# Mutating a nanobody against a nitrogenase-associated protein

The target was a nitrogenase-associated protein from Sulfuricurvum.

Target sequence: MIKLVVFYEKPFCAANAKQKQILRASGCTIIERNLLEHDLDKETLRTFMGEKKVTDWFNPAAPAIKNGEISPDTLNEEAAMELLMSNPILIRRPLMVIGSEKLCGFDADKVSEVLERYVEPMPKINCMEKGCLEKRSE

Starting nanobody sequence: EVQLVESGGGLVQPGGSLRLSCAASGFFFSIYAMSWVRQAPGKGLEWIGRINTGGNTNYNPSLQSLVTISRDNSKNTLYLQMNSLRAEDTATYYCARVNYQYGRMDYWGQGTTVTVSS

All structures and binding effects here were predicted by a model, and experiments might show something different.

## Round 1: Ile31Asn/Tyr100Asn

The starting nanobody, numbered sequentially along its chain, served as the first reference and received Ile31Asn/Tyr100Asn. Predicted binding was greatly reduced.

Ile31, in CDR1, had rested against the target's helical residues Ala79 and Leu83. Tyr100, in CDR3, had nestled among the target's Ala64, Glu69, Ile70, Leu83 and Asn87, with its backbone hydrogen-bonded to Asn87. The variant could not be placed reliably. Small, polar asparagines probably covered this largely nonpolar surface poorly, though the blame could not be divided between them.

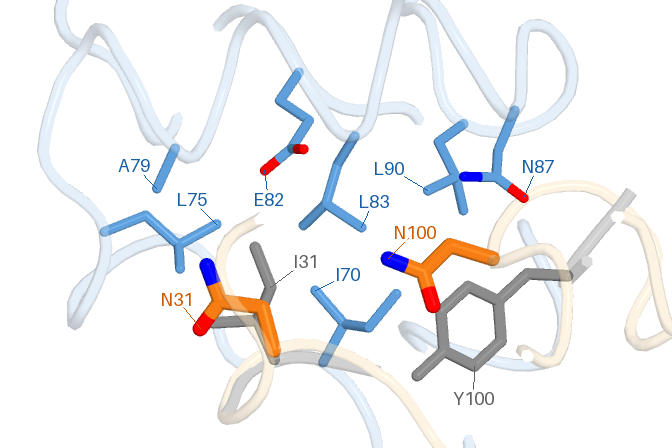
Ile31Asn/Tyr100Asn laid onto the reference pose, with old side chains gray, new ones orange and target residues, including Ile70, Ala79 and Leu83, blue. Throughout, dashed lines are the polar contacts of just the one model drawn; the text counts only contacts that most of the models share.

## Round 2: Ala33Asn/Tyr100Ile

Next came Ala33Asn/Tyr100Ile, which was predicted to destabilize the complex severely.

Ala33, in CDR1, had only grazed the target's Glu69, and the variant had no dependable binding position. Isoleucine kept position 100 hydrophobic, but its short, branched shape may have been a poor substitute for a flat ring. Crowding by the new Asn33 was also possible.

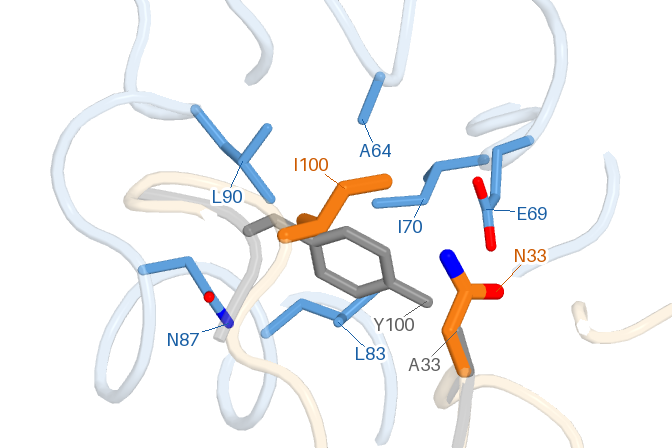
Ala33Asn/Tyr100Ile laid onto the reference pose, near the target's Glu69, Ile70 and Leu83.

## Round 3: Gln101Glu

One step along CDR3, Gln101Glu had a strongly negative predicted effect.

Gln101 had hydrogen-bonded to the backbone of the target's Leu36 and Ile89 while lying against those residues and Pro88. Glutamate has nearly the same shape, yet no convincing complex emerged. Losing the amide's hydrogen-bond donor, and bringing a negative charge into a snug site, probably explained the difference.

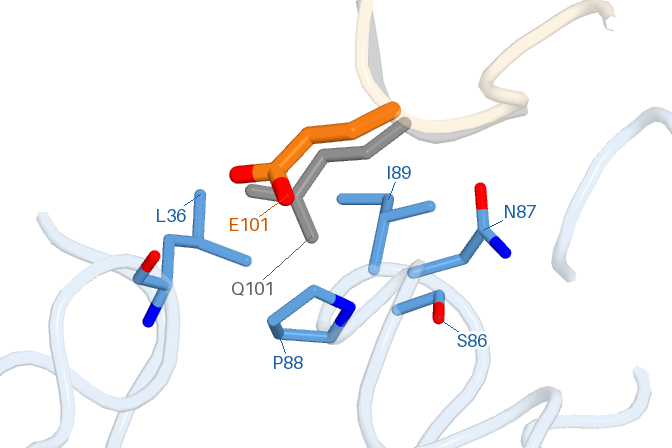
Gln101Glu beside the target's Leu36, Pro88 and Ile89.

## Round 4: Phe28His/Met105Pro

With Phe28His/Met105Pro, predicted binding was improved, and this design became the reference.

In CDR1, Phe28 had leaned on the target's helix at Glu78, Ala79 and Glu82, with a backbone hydrogen bond to Glu82. Histidine touched Ala79 less consistently but kept the rest, and its polar ring added a hydrogen bond to Glu82. Elsewhere, the binder's Tyr32 gained hydrogen bonds to the target's Glu82 and Ser86, as did the binder's Gln101 backbone to the target's Asn87.

Position 105, in CDR3, had no lasting target contact before or after. Proline might still have shaped the loop, so neither mutation could take sole credit.

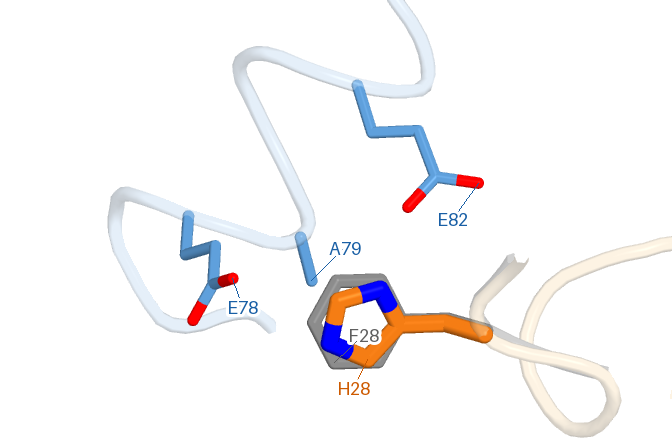
Phe28His beside the target's Glu78, Ala79 and Glu82.

## Round 5: Tyr100Arg

On that new reference, Tyr100Arg sharply reduced predicted binding.

The model no longer settled on a binding position, and here the loss could be traced to position 100 alone. Arginine is long, but its flexible, charged side chain was presumably ill suited to the space the ring had filled beside the target's Ile70 and Leu83.

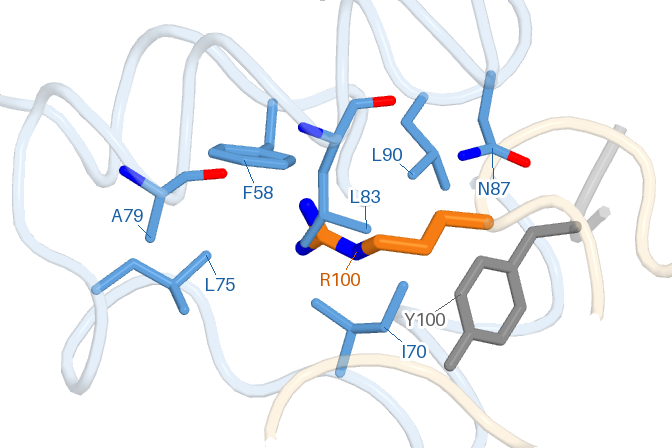
Tyr100Arg laid onto the reference pose, near the target's Phe58, Ile70 and Leu83.

## Round 6: Phe27Tyr/Gln101Ile

The predicted effect of the next pair, Phe27Tyr/Gln101Ile, was strongly negative.

Phe27, in CDR1, had merely brushed the target's Glu82, whereas Gln101 had been closely engaged. Isoleucine cannot make glutamine's side-chain hydrogen bonds, which made it the likelier cause. With paired mutations and no trustworthy structure, that remained an inference.

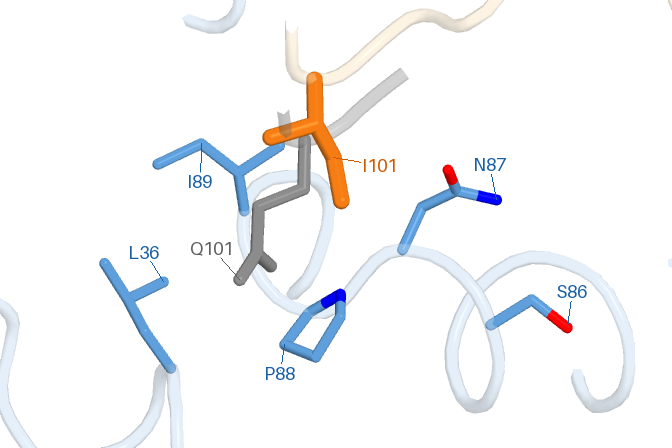
Gln101Ile with the target's Leu36, Asn87, Pro88 and Ile89.

## Round 7: Gln101Pro

Gln101Pro was predicted to destabilize the complex greatly.

Proline removed the amide that had reached the backbone of the target's Leu36 and Ile89. It also lacks a backbone NH and restricts loop shape, which may have disrupted the bond to the target's Asn87. The variant's placement was too uncertain to check this.

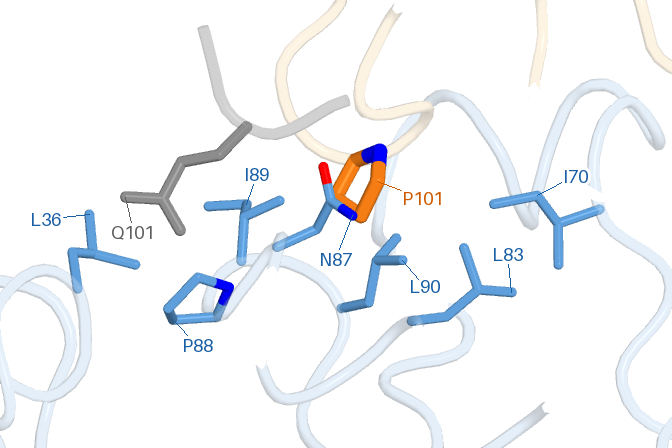
Gln101Pro laid onto the reference pose, near the target's Leu36, Asn87 and Ile89.

## Round 8: Gln101His

At the same position, Gln101His left predicted binding far below that of the reference.

Histidine can donate and accept hydrogen bonds, but it too gave no reliable complex. Polarity alone was apparently insufficient: reaching the target's backbone seemed to require the length and geometry of glutamine.

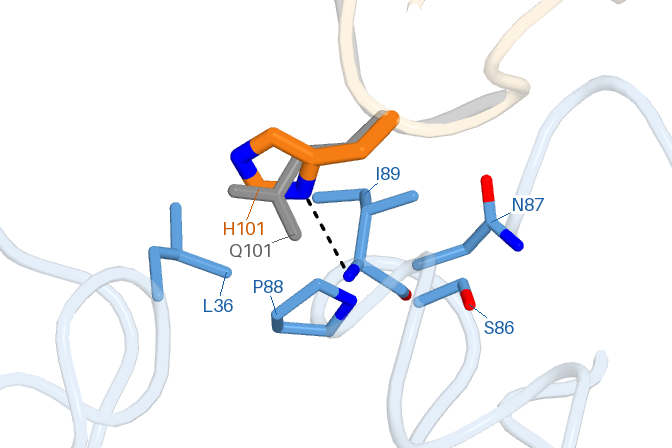
Gln101His alongside the target's Leu36, Pro88 and Ile89.

## Round 9: Gly54Lys

Over in CDR2, Gly54Lys had a positive predicted effect and joined His28 and Pro105 in the reference.

Glycine had made no persistent contact with the target. Lysine reached a target loop and hydrogen-bonded to the backbone of Gly68. Its long side chain, tipped with a donor, plausibly extended the interface without disturbing the existing contacts.

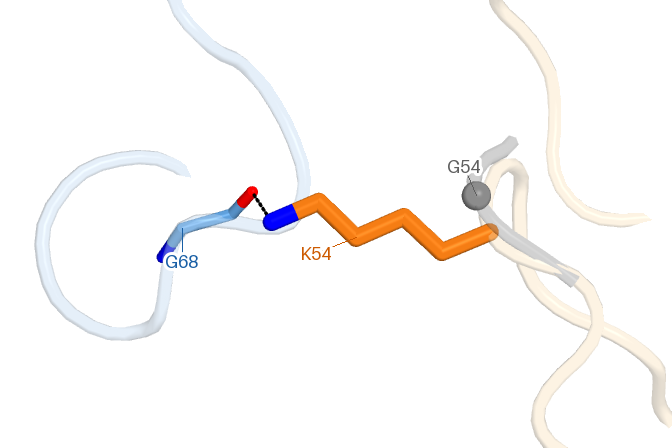
Gly54Lys beside the target's Gly68.

## Round 10: Tyr100Gln

When Tyr100Gln was introduced, predicted binding was heavily reduced.

The nanobody again lacked a well-defined position. Glutamine offered hydrogen-bonding groups, but probably could not replace the broad ring surface that had met the target's Ala64, Ile70 and Leu83.

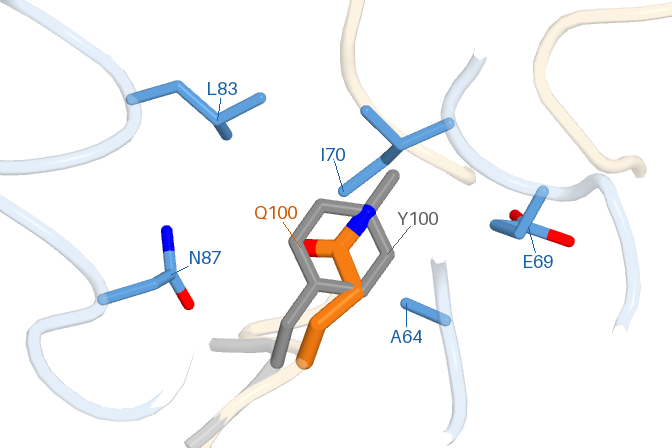
Tyr100Gln among the target's Ala64, Glu69, Ile70, Leu83 and Asn87.

## Round 11: His28Tyr/Ile31Val

Back in CDR1, His28Tyr/Ile31Val left predicted binding essentially unchanged, and the reference stayed.

Tyrosine covered the same stretch of target helix but lacked histidine's side-chain hydrogen bond to Glu82. Valine remained against the target's Leu83 and traded Ala79 for Leu75. Hydrogen bonds from the binder's Tyr32 to the target's Glu82, and from the binder's Gln101 backbone to the target's Asn87, also disappeared. The contacts did not explain why these losses cost so little.

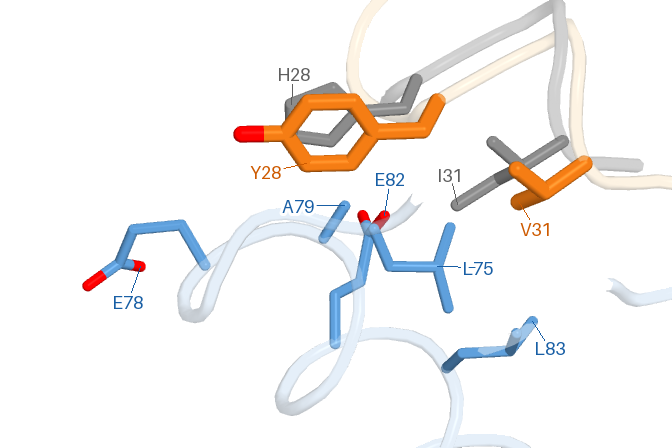
His28Tyr/Ile31Val with the target's Leu75, Glu78, Ala79, Glu82 and Leu83.

## Round 12: Asn52Asp

The predicted effect of Asn52Asp, in CDR2, was about neutral, and it was not kept.

Both residues lay against the target's Glu69, but aspartate brought like charges together. Meanwhile, the binder's Lys54 gained a hydrogen bond to the target's Ser71, and the binder's His28 lost touch with the target's Ala79. The gains and penalties may have roughly cancelled.

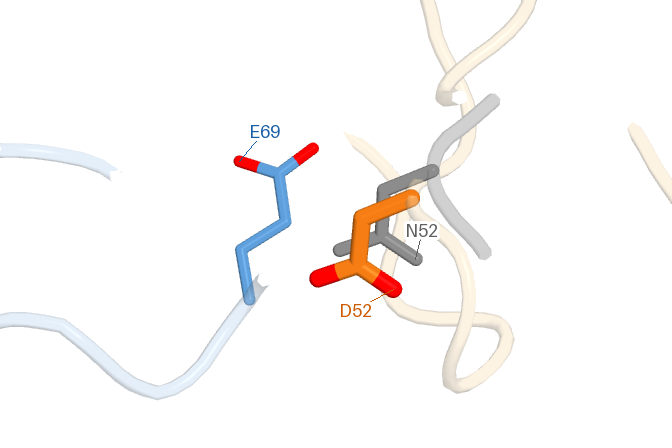
Asn52Asp next to the target's Glu69.

## Round 13: Lys54Gln/Tyr100His

Together, Lys54Gln/Tyr100His were predicted to destabilize the complex severely.

This replaced both the lysine that had reached the target's Gly68 and the tyrosine beside the target's Ile70 and Leu83, and no credible arrangement remained. Histidine's smaller, more polar ring was the likelier problem, given the earlier results at position 100, although losing lysine may have contributed.

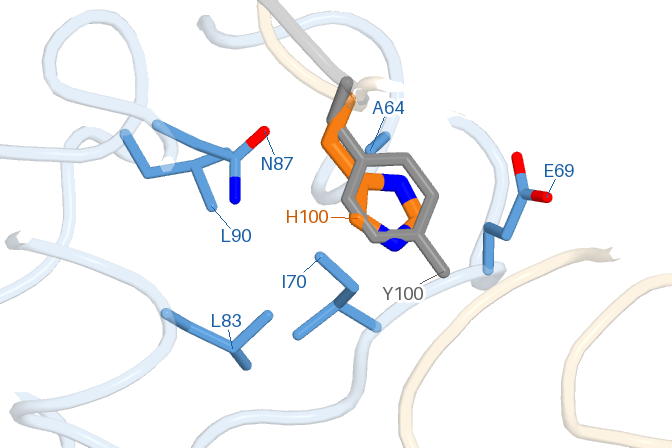
Tyr100His among target residues including Ala64, Ile70, Leu83 and Asn87.

## Round 14: Ile31Tyr

Ile31Tyr reduced predicted binding and was set aside.

Tyrosine kept isoleucine's contacts with the target's Ala79 and Leu83 and added Leu75, while the binder's Thr53 settled against the target's Glu69. However, the binder's Tyr32 lost its hydrogen bonds to the target's Glu82 and Ser86, along with its close fit against Glu82. The bulkier ring seemed to gain contact at its neighbour's expense.

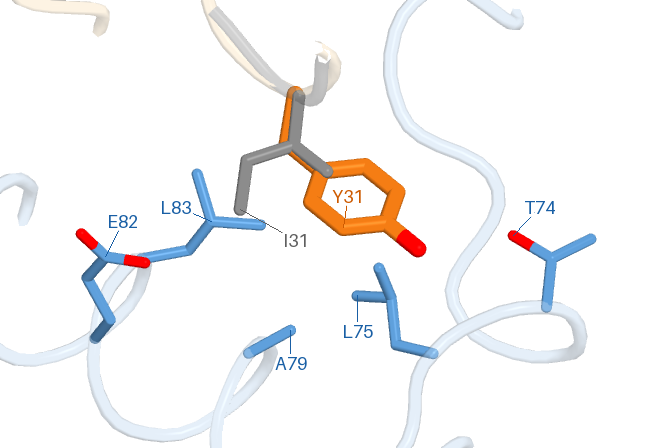
Ile31Tyr near the target's Leu75, Ala79, Glu82 and Leu83.

## Round 15: Gly103Asn

With Gly103Asn, in CDR3, predicted binding was effectively unchanged, so glycine remained.

Neither residue engaged the target in a sustained way. There was apparently room for a side chain here, but nothing useful within asparagine's reach.

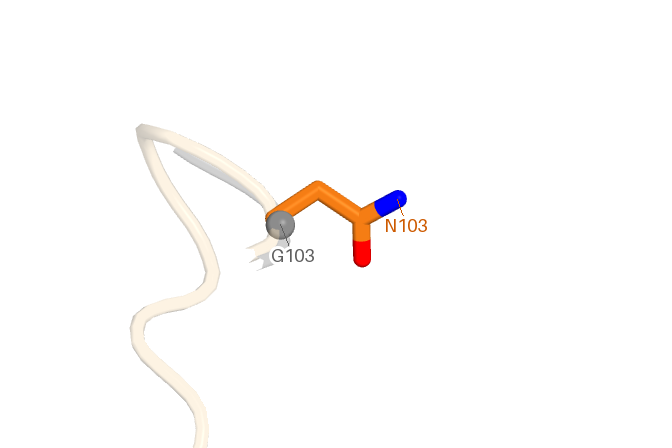
Gly103Asn, with no target residue close enough to be drawn.

## Round 16: Tyr32Trp

Tyr32Trp, in CDR1, was predicted to stabilize the complex greatly, and it entered the reference.

Tyrosine had hydrogen-bonded to the target's Glu82 and Ser86 and rested against Glu82 and Leu83. Tryptophan retained a hydrogen bond to Glu82, gave up the bond to Ser86, and spread across Leu83, Ser86 and Asn87. The binder's Gln101 also came into closer contact with the target's Asn87. The indole probably suited this site because it offered a broader surface while still supplying a donor for the glutamate.

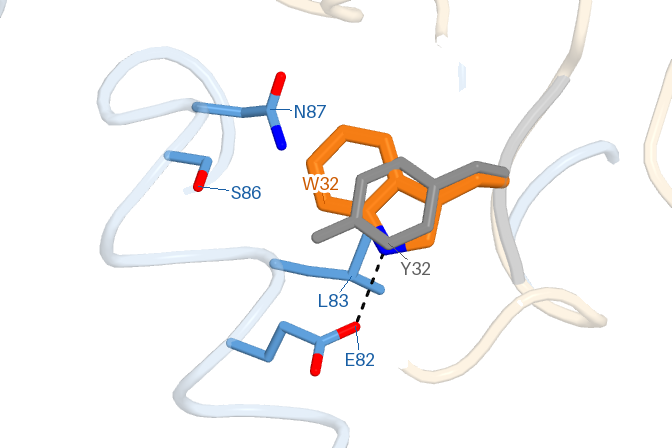
Tyr32Trp beside the target's Glu82, Leu83, Ser86 and Asn87.

## The resulting design

The best design carried Phe28His/Tyr32Trp/Gly54Lys/Met105Pro. Its predicted binding was greatly improved over the start, and its interface was modelled with confidence.

Final nanobody sequence: EVQLVESGGGLVQPGGSLRLSCAASGFHFSIWAMSWVRQAPGKGLEWIGRINTKGNTNYNPSLQSLVTISRDNSKNTLYLQMNSLRAEDTATYYCARVNYQYGRPDYWGQGTTVTVSS

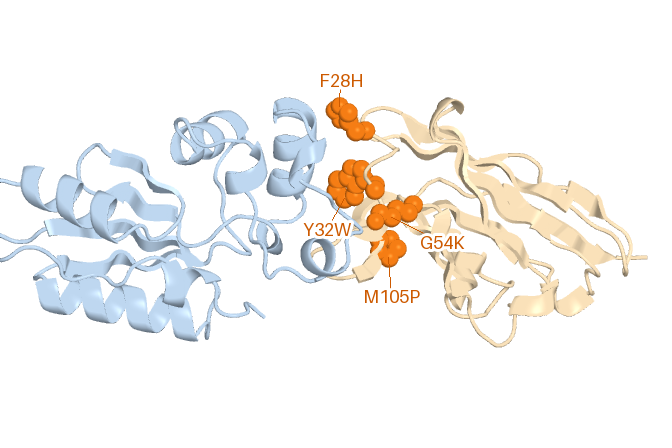
The whole final complex, with the target pale blue, the binder pale orange and side chains that differ from the start as orange spheres.

## What this target wanted from a binder

In CDR3, the predictions favored keeping Tyr100 and Gln101. Position 100 appeared to need a large aromatic ring against the target's Ala64, Ile70 and Leu83, and position 101 a neutral amide long enough to reach the backbone of the target's Leu36 and Ile89. Every variant that altered either fared far worse.

In CDR1, they favored tryptophan at position 32, combining broad coverage of the target's helix with a hydrogen bond to Glu82. Position 31 suited a modest aliphatic side chain, and position 28 accommodated several rings, with histidine favored over phenylalanine when introduced together with Pro105.

In CDR2, they favored lysine at position 54, reaching the backbone of the target's Gly68. The binder also retained a salt bridge from Arg50 to the target's Glu69, and hydrogen bonds from Thr53 and CDR3's Asn99 to the target's backbone, although those positions were never varied.

The predictions argued against smaller or charged replacements for Tyr100, against even close mimics of Gln101, and against a bulky ring at position 31, at least beside Tyr32. They favored adding contact around the CDR3 anchors while leaving those anchors intact.